The target was the TfoX C-terminal domain-containing protein from Enterococcus rivorum, or possibly one domain of it.

Target sequence: MKIEDVDGIGKVSSGKLKKVGIHTAEKLDEVGSKAAFLLVFENVDKSACLSFLYSLEAGCRRMRTVQLPLETKKDLQKFYKSLK

Starting antibody Fv, numbered sequentially along each chain: VH: QVQLQQSDAELVKPGASVKISCKASGYTFTDFFMHWAKQKPEQGLEWIGYINPEDGDTKYNEKFKGKATLTADKSSSTAYMQLNSLTSEDSAVYFCKRGAYGHWGQGTTLTVSS VL: DIQMTQSPASLSVSVGETVTITCRASENIGIQLAWYQQKQGKSPQLLVYAADKLADGVPSRFSGSGSGTQYSLKINSLQSEDFGSYYCQHSRNQSLTFGGGTRLEIK

Computed backbone of the complex, before any changes:
């Protein structure tokens, strides 16, 4: 599945993922949301936000971000805050 | 294919300045931060700083503030590092690298000798 | 500043052995840790990013692990082309810090 076809991953977000070598949903699954976020954050975009991280995890789970479990959002938020 | 081509080796006298270039090809130059690192012979690696070629934003290792100045030229897809007030302690190989986890240039050897 | 302590500084091993190199950070760096290989006279090459993700084209005998403050690079079934220097790097606080390096020599 092309990365631009993943629900919740918009045009801008898919463009950033492609820059760091993530062109498919399967590659995103292999890399994982946190590592994919770091590739973008540390290489191309220091302004990458928490909603982008949520969309990466939701993309890995093939769901919308509003469907992410609360514990997952808390874990991602903790990870994100540790980068600031 | 991604390439970072650095300028040739330099032999300079103490007190001089030098400007090392890193020409990028095989990708969009402004999409990635450019980092610089120093490696003395038979020694480890030291981070100098980075520049964002898109807007010129920089960050330096405190050790290299005042020693190094990072610039980028979008039109030539080339990053530059100027080193000032050279001493023998500045003799090293200097690398540019694309992003935090990126491709490296081939290195530029700087020799500061009286 | 977050310091990286890498060990051992050098190691002499035979082809086919398993090697582990470690890095310790002075503060929690999460998964913001990479490993590089550098051959004599060459540029460093990325082996591992985000603590445990193998870079494209790196042989599966290499693996990274760890989080928080303690990290390892493991090389299974060492090959003659694996000889060289190895460095860890953190990328915490939008800065980079390298470990002191490990020189891996083939016995």
């Amino acid at each position: 599945m092309k990365i631009e076809d993943v629900d919740g991953i918009g045009k801008v977000s898919s463009g950033k993922l492609k820059k760091v070598g993530i062109h498919t949903a399967e590659k995103l699954d292999e890399v994982g949301s946190k590592a994919a976020f770091l590739l973008v954050f540390e290489n191309v975009d220091k302004s990458a936000c928490l909603s982008f991280l949520y969309s990466l995890e939701a993309g890995c789970r093939r769901m919308r971000t509003v469907q992410l479990p609360l514990e997952t959002k808390k874990d991602l938020q903790k990870f994100y805050k540790s980068l600031k | 294919q991604v390439q970072l081509q650095q300028s040739d080796a330099e032999l300079v006298k103490p007190g001089a300045s030098v400007k090392i270039s890193c020409k990028a090809s095989g990708y969009t130059f402004t999409d990635f931060f450019m980092h610089w690192a120093k490696q003395k012979p038979e020694q480890g690696l030291e981070w100098i700083g980075y520049i964002n070629p898109e807007d010129g934003d920089t960050k330096y290792n405190e050790k290299f503030k005042g020693k190094a100045t990072l610039t980028a030229d979008k039109s030539s897809s080339t990053a530059y590092m100027q080193l000032n007030s050279l001493t023998s302690e500045d003799s090293a190989v200097y690398f540019c690298k694309r992003g935090a986890y990126g491709h490296w240039g081939q290195g530029t050897t700087l020799t500061v000798s009286s | 500043d977050i310091q990286m302590t890498q060990s051992p500084a050098s190691l002499s091993v035979s082809v086919g052995e398993t090697v582990t190199i470690t890095c310790r950070a002075s503060e929690n760096i999460g998964i913001q840790l990479a490993w590089y290989q550098q051959k004599q006279g060459k540029s460093p090459q990325l082996l591992v990013y985000a603590a445990d993700k193998l870079a494209d084209g790196v042989p599966s005998r290499f693996s990274g692990s760890g989080s928080g403050t303690q990290y390892s690079l493991k090389i299974n079934s060492l090959q003659s082309e694996d000889f060289g220097s190895y460095y860890c790097q953190h990328s915490r606080n939008q800065s980079l810090t390298f470990g002191g390096g490990t020189r891996l020599e083939i016995k």

All structures and binding effects described here were computed, and none has been checked by experiment.

## Trial 1: Y50I and G99E

Heavy-chain Y50I (CDR-H2) and G99E (CDR-H3) changed residues that only grazed target K46 and N43, respectively. The pair came out behind the starting design in the prediction. I50 had no steady contact, E99 sat near target E42, and heavy-chain Y101 lost its hydrogen bond to E42. Repulsion between the glutamates was a plausible cause, although neither substitution was tried alone.

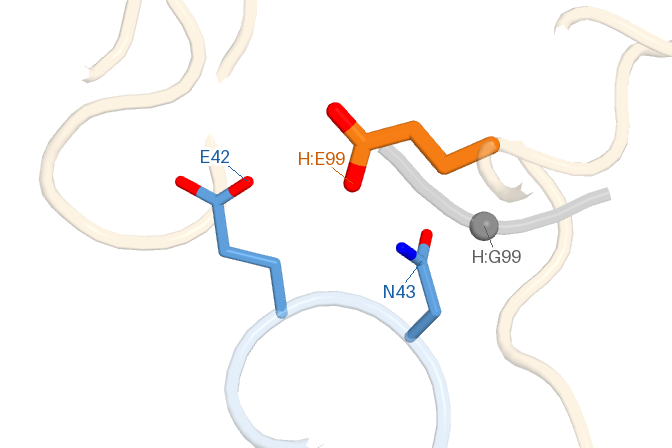
Heavy-chain G99E near target E42 and N43, with the old side chain gray, the new one orange and target residues blue. Each close-up shows one of several predicted models, with close polar atoms joined by dashes; the discussion ignores those that don't recur across predictions.

## Trial 2: Y49F and D56K

Light-chain Y49F changed a framework residue resting on target L39, while D56K (CDR-L2) reversed the charge of a residue salt-bridged to target K27. The predicted effect was neutral, so the starting design stayed. F49 still leaned on L39, and K56 found no lasting partner. Unless the changes offset each other, neither the hydroxyl nor the salt bridge mattered much.

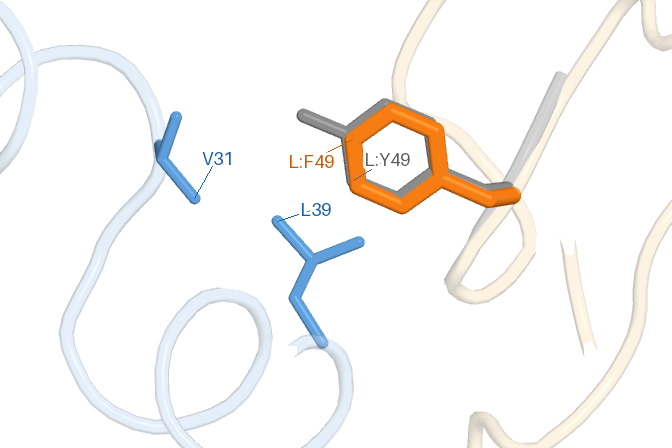
Light-chain Y49F with target V31 and L39.

## Trial 3: K53N

Light-chain K53N (CDR-L2) shortened a lysine that hydrogen-bonded to the backbone of target V31 and lay against V31 and A35. It came out about level in the prediction and was not kept. Asparagine gave up the packing but preserved the hydrogen bond, suggesting that a polar donor was enough here.

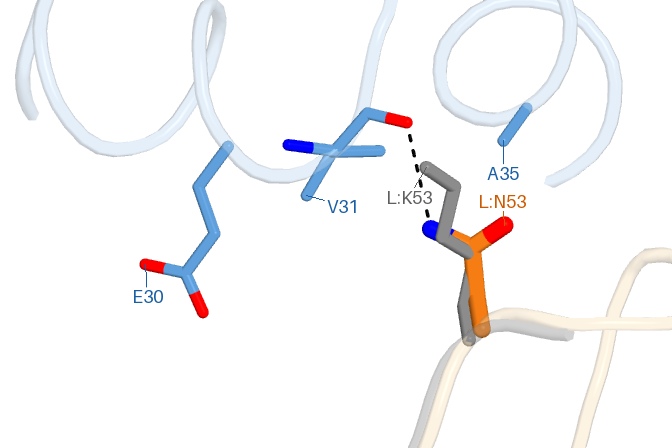
Light-chain K53N with target E30, V31 and A35.

## Trial 4: Q32H and K53W

Light-chain Q32H (CDR-L1) replaced a glutamine that touched target L38 and L83 and hydrogen-bonded to E42. It came with light-chain K53W, at the lysine bonded to the target's V31 backbone. The predicted effect was strongly negative. The complex could not be modeled reliably, leaving no contacts to interpret. Either rigid ring might have fitted poorly where a flexible polar side chain had been.

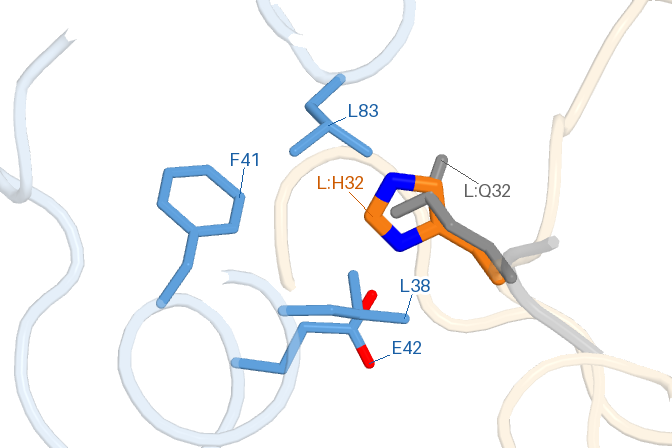
Light-chain Q32H with target L38, F41, E42 and L83.

## Trial 5: Y101I

Heavy-chain Y101I (CDR-H3) replaced a tyrosine that lay against target E42, hydrogen-bonded to it, and used its backbone to bond to target N43. This came out ahead in the prediction and became the best design so far. Isoleucine let go of E42, kept the backbone bond and packed against target L39, while heavy-chain Y50 settled against target K46. A compact hydrophobic side chain beside a leucine probably suited the site better than the long, polar-tipped ring.

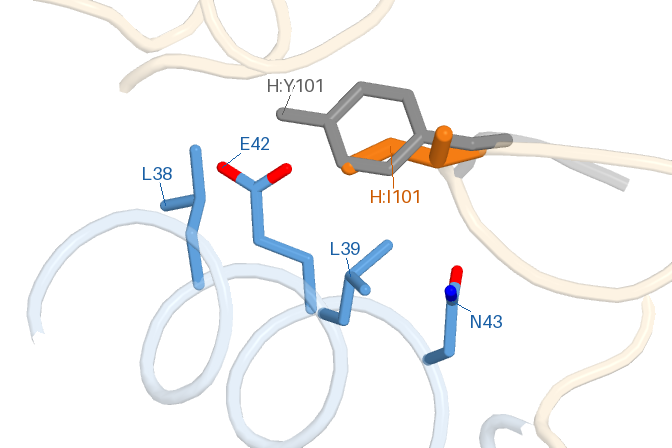
Heavy-chain Y101I with target L38, L39, E42 and N43.

## Trial 6: Y49F and S91Y

Light-chain Y49F, at the contact with target L39, was paired with light-chain S91Y (CDR-L3), whose serine hydrogen-bonded to target E42. The prediction put them far behind the best design so far. F49 stayed on L39, but Y91 pressed against E42 without the hydrogen bond, and contacts with target K34, D45 and K46 fell away elsewhere. Since Y49F had seemed harmless in trial 2, crowding by the new tyrosine was the likelier cause.

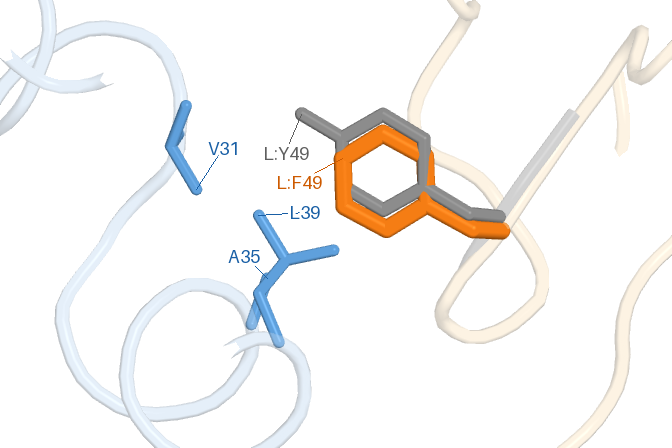
Light-chain Y49F with target V31, A35 and L39.

## Trial 7: F32L and S91G

Heavy-chain F32L (CDR-H1) shrank a residue touching target K19, N43 and V44, and light-chain S91G removed the hydroxyl bonded to target E42. Their predicted effect was negative. L32 reached only N43, and G91 hardly met E42. Light-chain Q94 gained hydrogen bonds to target F41 and E42, but heavy-chain packing on D45 and K46 was lost. Either trimmed side chain could have left the interface less well supported.

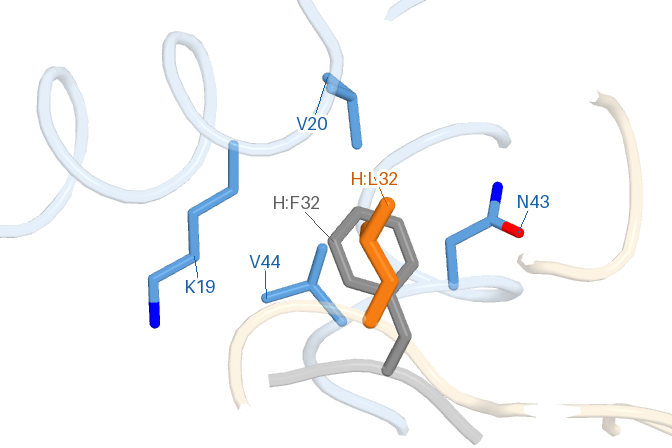
Heavy-chain F32L with target K19, V20, N43 and V44.

## Trial 8: D57E and Q94F

Heavy-chain D57E (CDR-H2) lengthened an aspartate with no steady target contact, and light-chain Q94F (CDR-L3) replaced a glutamine resting on target F41 and K46. The pair came out ahead in the prediction, and both were carried forward. E57 formed a salt bridge with K46, while F94 packed against F41 and K46. Heavy-chain F33 and Y50 lost some packing. The extra methylene probably brought the acid within reach, and a phenyl ring could suit both the target's ring and the lysine's hydrocarbon stem. Their separate contributions were unresolved.

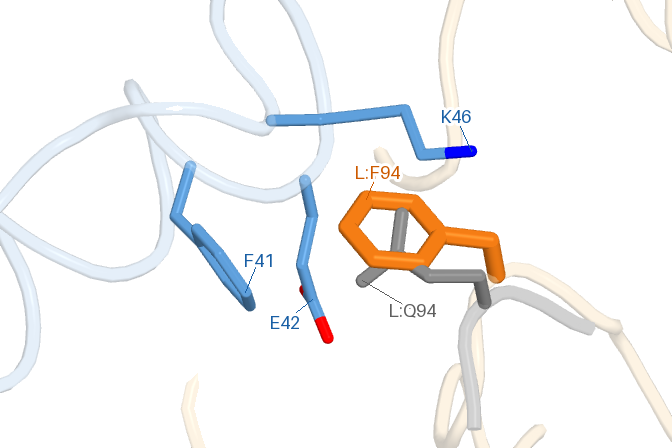
Light-chain Q94F with target F41, E42 and K46.

## Trial 9: F32L and E57T

Heavy-chain F32L again changed the contact with target K19, N43 and V44, now alongside heavy-chain E57T, at the salt bridge to K46. The predicted effect was negligible, and neither was kept. L32 touched only N43, T57 had no steady partner, and heavy-chain I101 lost its bond to N43, while light-chain F94 gained contact with target E42. This hinted that Q94F had mattered more in trial 8, and S91G more in trial 7, without proving either.

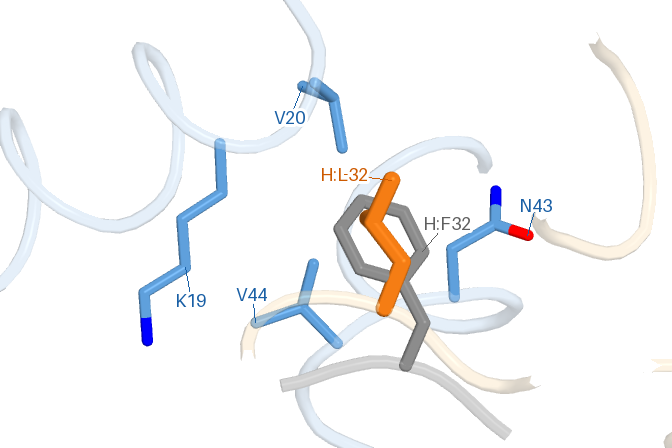
Heavy-chain F32L with target K19, V20, N43 and V44.

## Trial 10: A50M and K53W

Light-chain A50M and K53W enlarged two CDR-L2 residues lying against target A35, the lysine also bonding to the V31 backbone. This design fell far behind in the prediction. No dependable binding arrangement emerged, so contacts could not explain the result. Added bulk against that helix was a reasonable suspect.

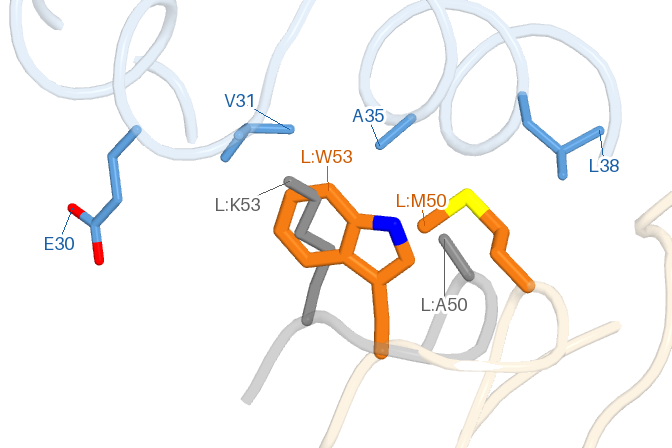
Light-chain K53W and A50M with target E30, V31, A35 and L38.

## Trial 11: K53W

Light-chain K53W was tried alone, replacing the lysine that touched target A35 and bonded to the V31 backbone. Here the predicted effect was strongly negative. Tryptophan rested on V31 but lost both the hydrogen bond and the A35 contact. Given that asparagine had been tolerated, the site seemed to want a slim donor able to reach the backbone. This substitution could have accounted for much of the decline in trials 4 and 10.

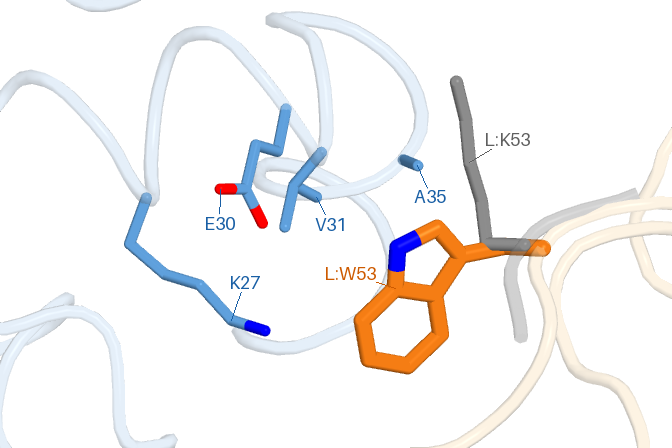
Light-chain K53W with target K27, E30, V31 and A35.

## Trial 12: S91N

Light-chain S91N put an amide in place of the hydroxyl bonded to target E42. It came out behind in the prediction, and serine stayed. N91 kept the hydrogen bond and also packed against E42, as did light-chain F94, so the contacts offered no clear explanation. Possibly the space was too tight for anything larger than serine.

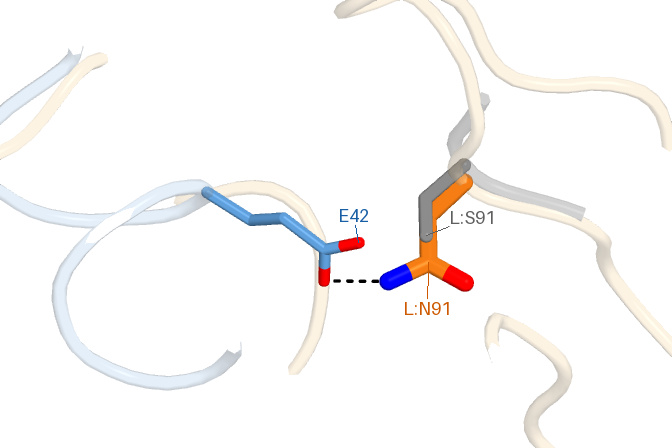
Light-chain S91N with target E42.

## Trial 13: N52K and N93G

Heavy-chain N52K (CDR-H2) and light-chain N93G (CDR-L3) changed two asparagines, neither in steady contact with the target. The predicted effect was positive, making this the best design so far. The new residues made no steady contact either. Light-chain F94 gained packing on target E42, and heavy-chain F33 lost its packing on N43. Glycine might have let the loop reposition F94, but the contacts did not explain the gain or reveal which substitution produced it.

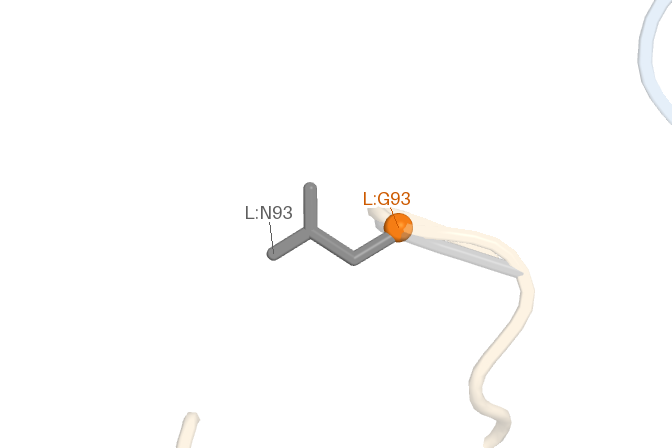
Light-chain N93G, with no target residue near enough to be drawn.

## Trial 14: A100G and S91T

Heavy-chain A100G (CDR-H3) removed the methyl from a residue that packed on target E42 and bonded through its backbone to N43. Light-chain S91T added a methyl beside the hydroxyl bonded to E42. Together they came out far behind in the prediction. Both positions kept their hydrogen bonds, but G100 no longer packed on E42, and heavy-chain F33 and I101 lost their backbone bonds to N43. A looser CDR-H3, crowding by threonine, or both could have disturbed this network.

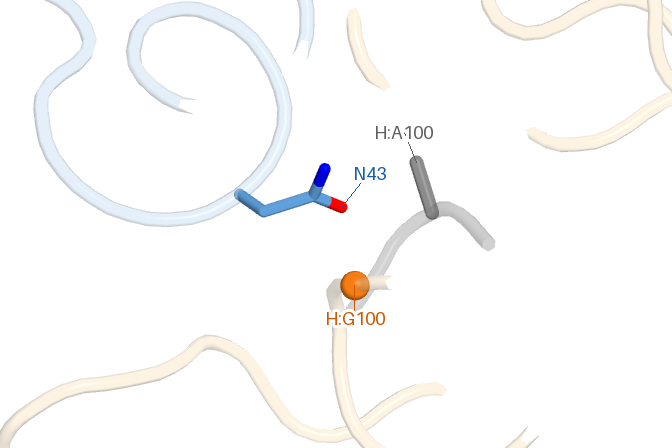
Heavy-chain A100G with target N43, the old binder overlaid on the new pose.

## Trial 15: Q32R and S91D

Light-chain Q32R and S91D changed two hydrogen-bond partners of target E42, the glutamine also touching L38 and L83. The predicted effect was negative. R32 retained the leucine contacts but formed no bond to E42, and D91 placed a negative charge against that glutamate. Light-chain R92 also lost its bond to the target's S82 backbone. Trading neutral donors for an unpaired arginine and a repelling acid probably explained the result.

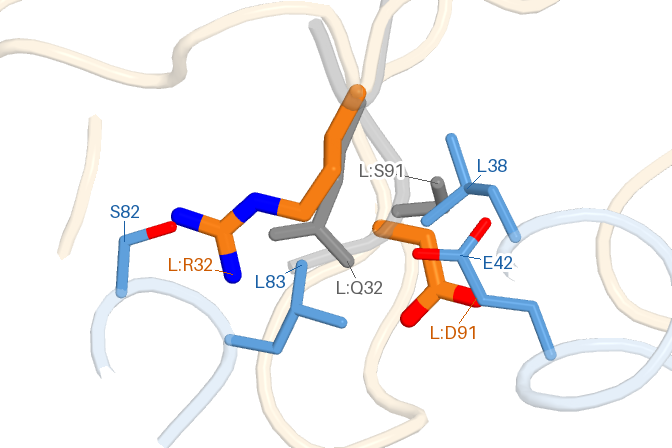
Light-chain Q32R and S91D with target L38, E42, S82 and L83.

## Trial 16: Y50W

Heavy-chain Y50W replaced a tyrosine that by then hydrogen-bonded to target K46. The two designs came out roughly even in the prediction, so tyrosine was retained. W50 packed against K46 instead, and light-chain F94 lost its contact with target E42. Packing along the lysine apparently made up for the lost polar bond.

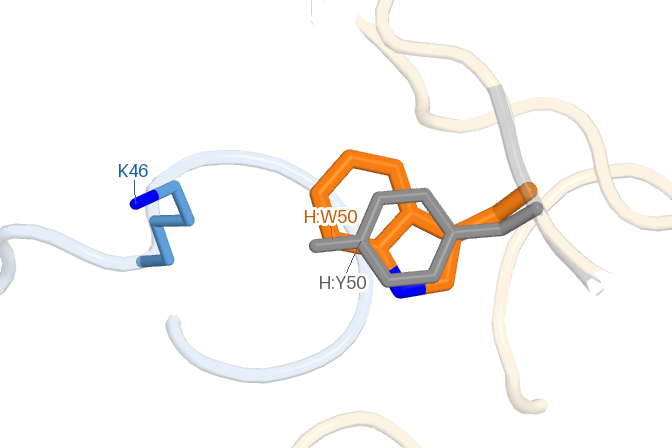
Heavy-chain Y50W with target K46.

## The final design

The best design overall came from trial 13 and carried heavy-chain N52K, D57E and Y101I with light-chain N93G and Q94F. It came out far ahead of the start in the prediction, with a confidently modeled interface.

Final sequence: VH: QVQLQQSDAELVKPGASVKISCKASGYTFTDFFMHWAKQKPEQGLEWIGYIKPEDGETKYNEKFKGKATLTADKSSSTAYMQLNSLTSEDSAVYFCKRGAIGHWGQGTTLTVSS VL: DIQMTQSPASLSVSVGETVTITCRASENIGIQLAWYQQKQGKSPQLLVYAADKLADGVPSRFSGSGSGTQYSLKINSLQSEDFGSYYCQHSRGFSLTFGGGTRLEIK

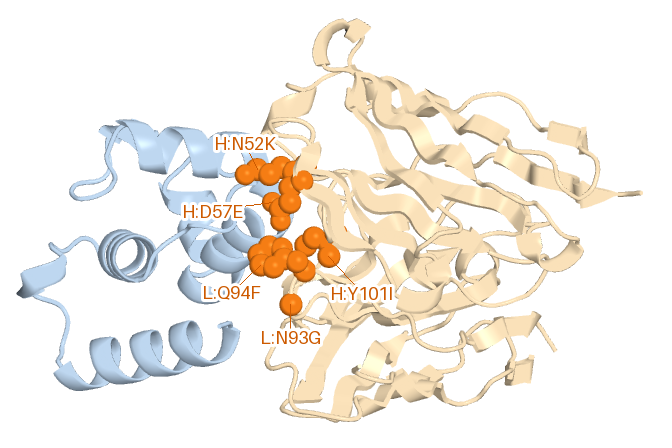
The final complex, with the target pale blue, the binder pale orange and side chains differing from the start as orange spheres.

## What the predictions favored

The interface centered on target E42 and N43. The predictions favored neutral donors for E42, at light-chain Q32 and S91, and backbone bonds to N43 from heavy-chain F33, A100 and I101. Every design that replaced S91 came out behind, although only asparagine was tested alone.

Around this center, they favored a compact hydrophobic residue at heavy-chain 101 and a slim polar donor at light-chain 53 for the target's V31 backbone. Near target F41 and K46, light-chain F94 and heavy-chain E57 were favored as a pair, with either tyrosine or tryptophan acceptable at heavy-chain 50. The salt bridges to target K27 and K46 appeared dispensable in paired substitutions.

The clearest things to avoid were tryptophan at light-chain 53 and added size at light-chain 91. On the weaker evidence of paired changes, the predictions also argued against acids beside target E42 and glycine at heavy-chain 100.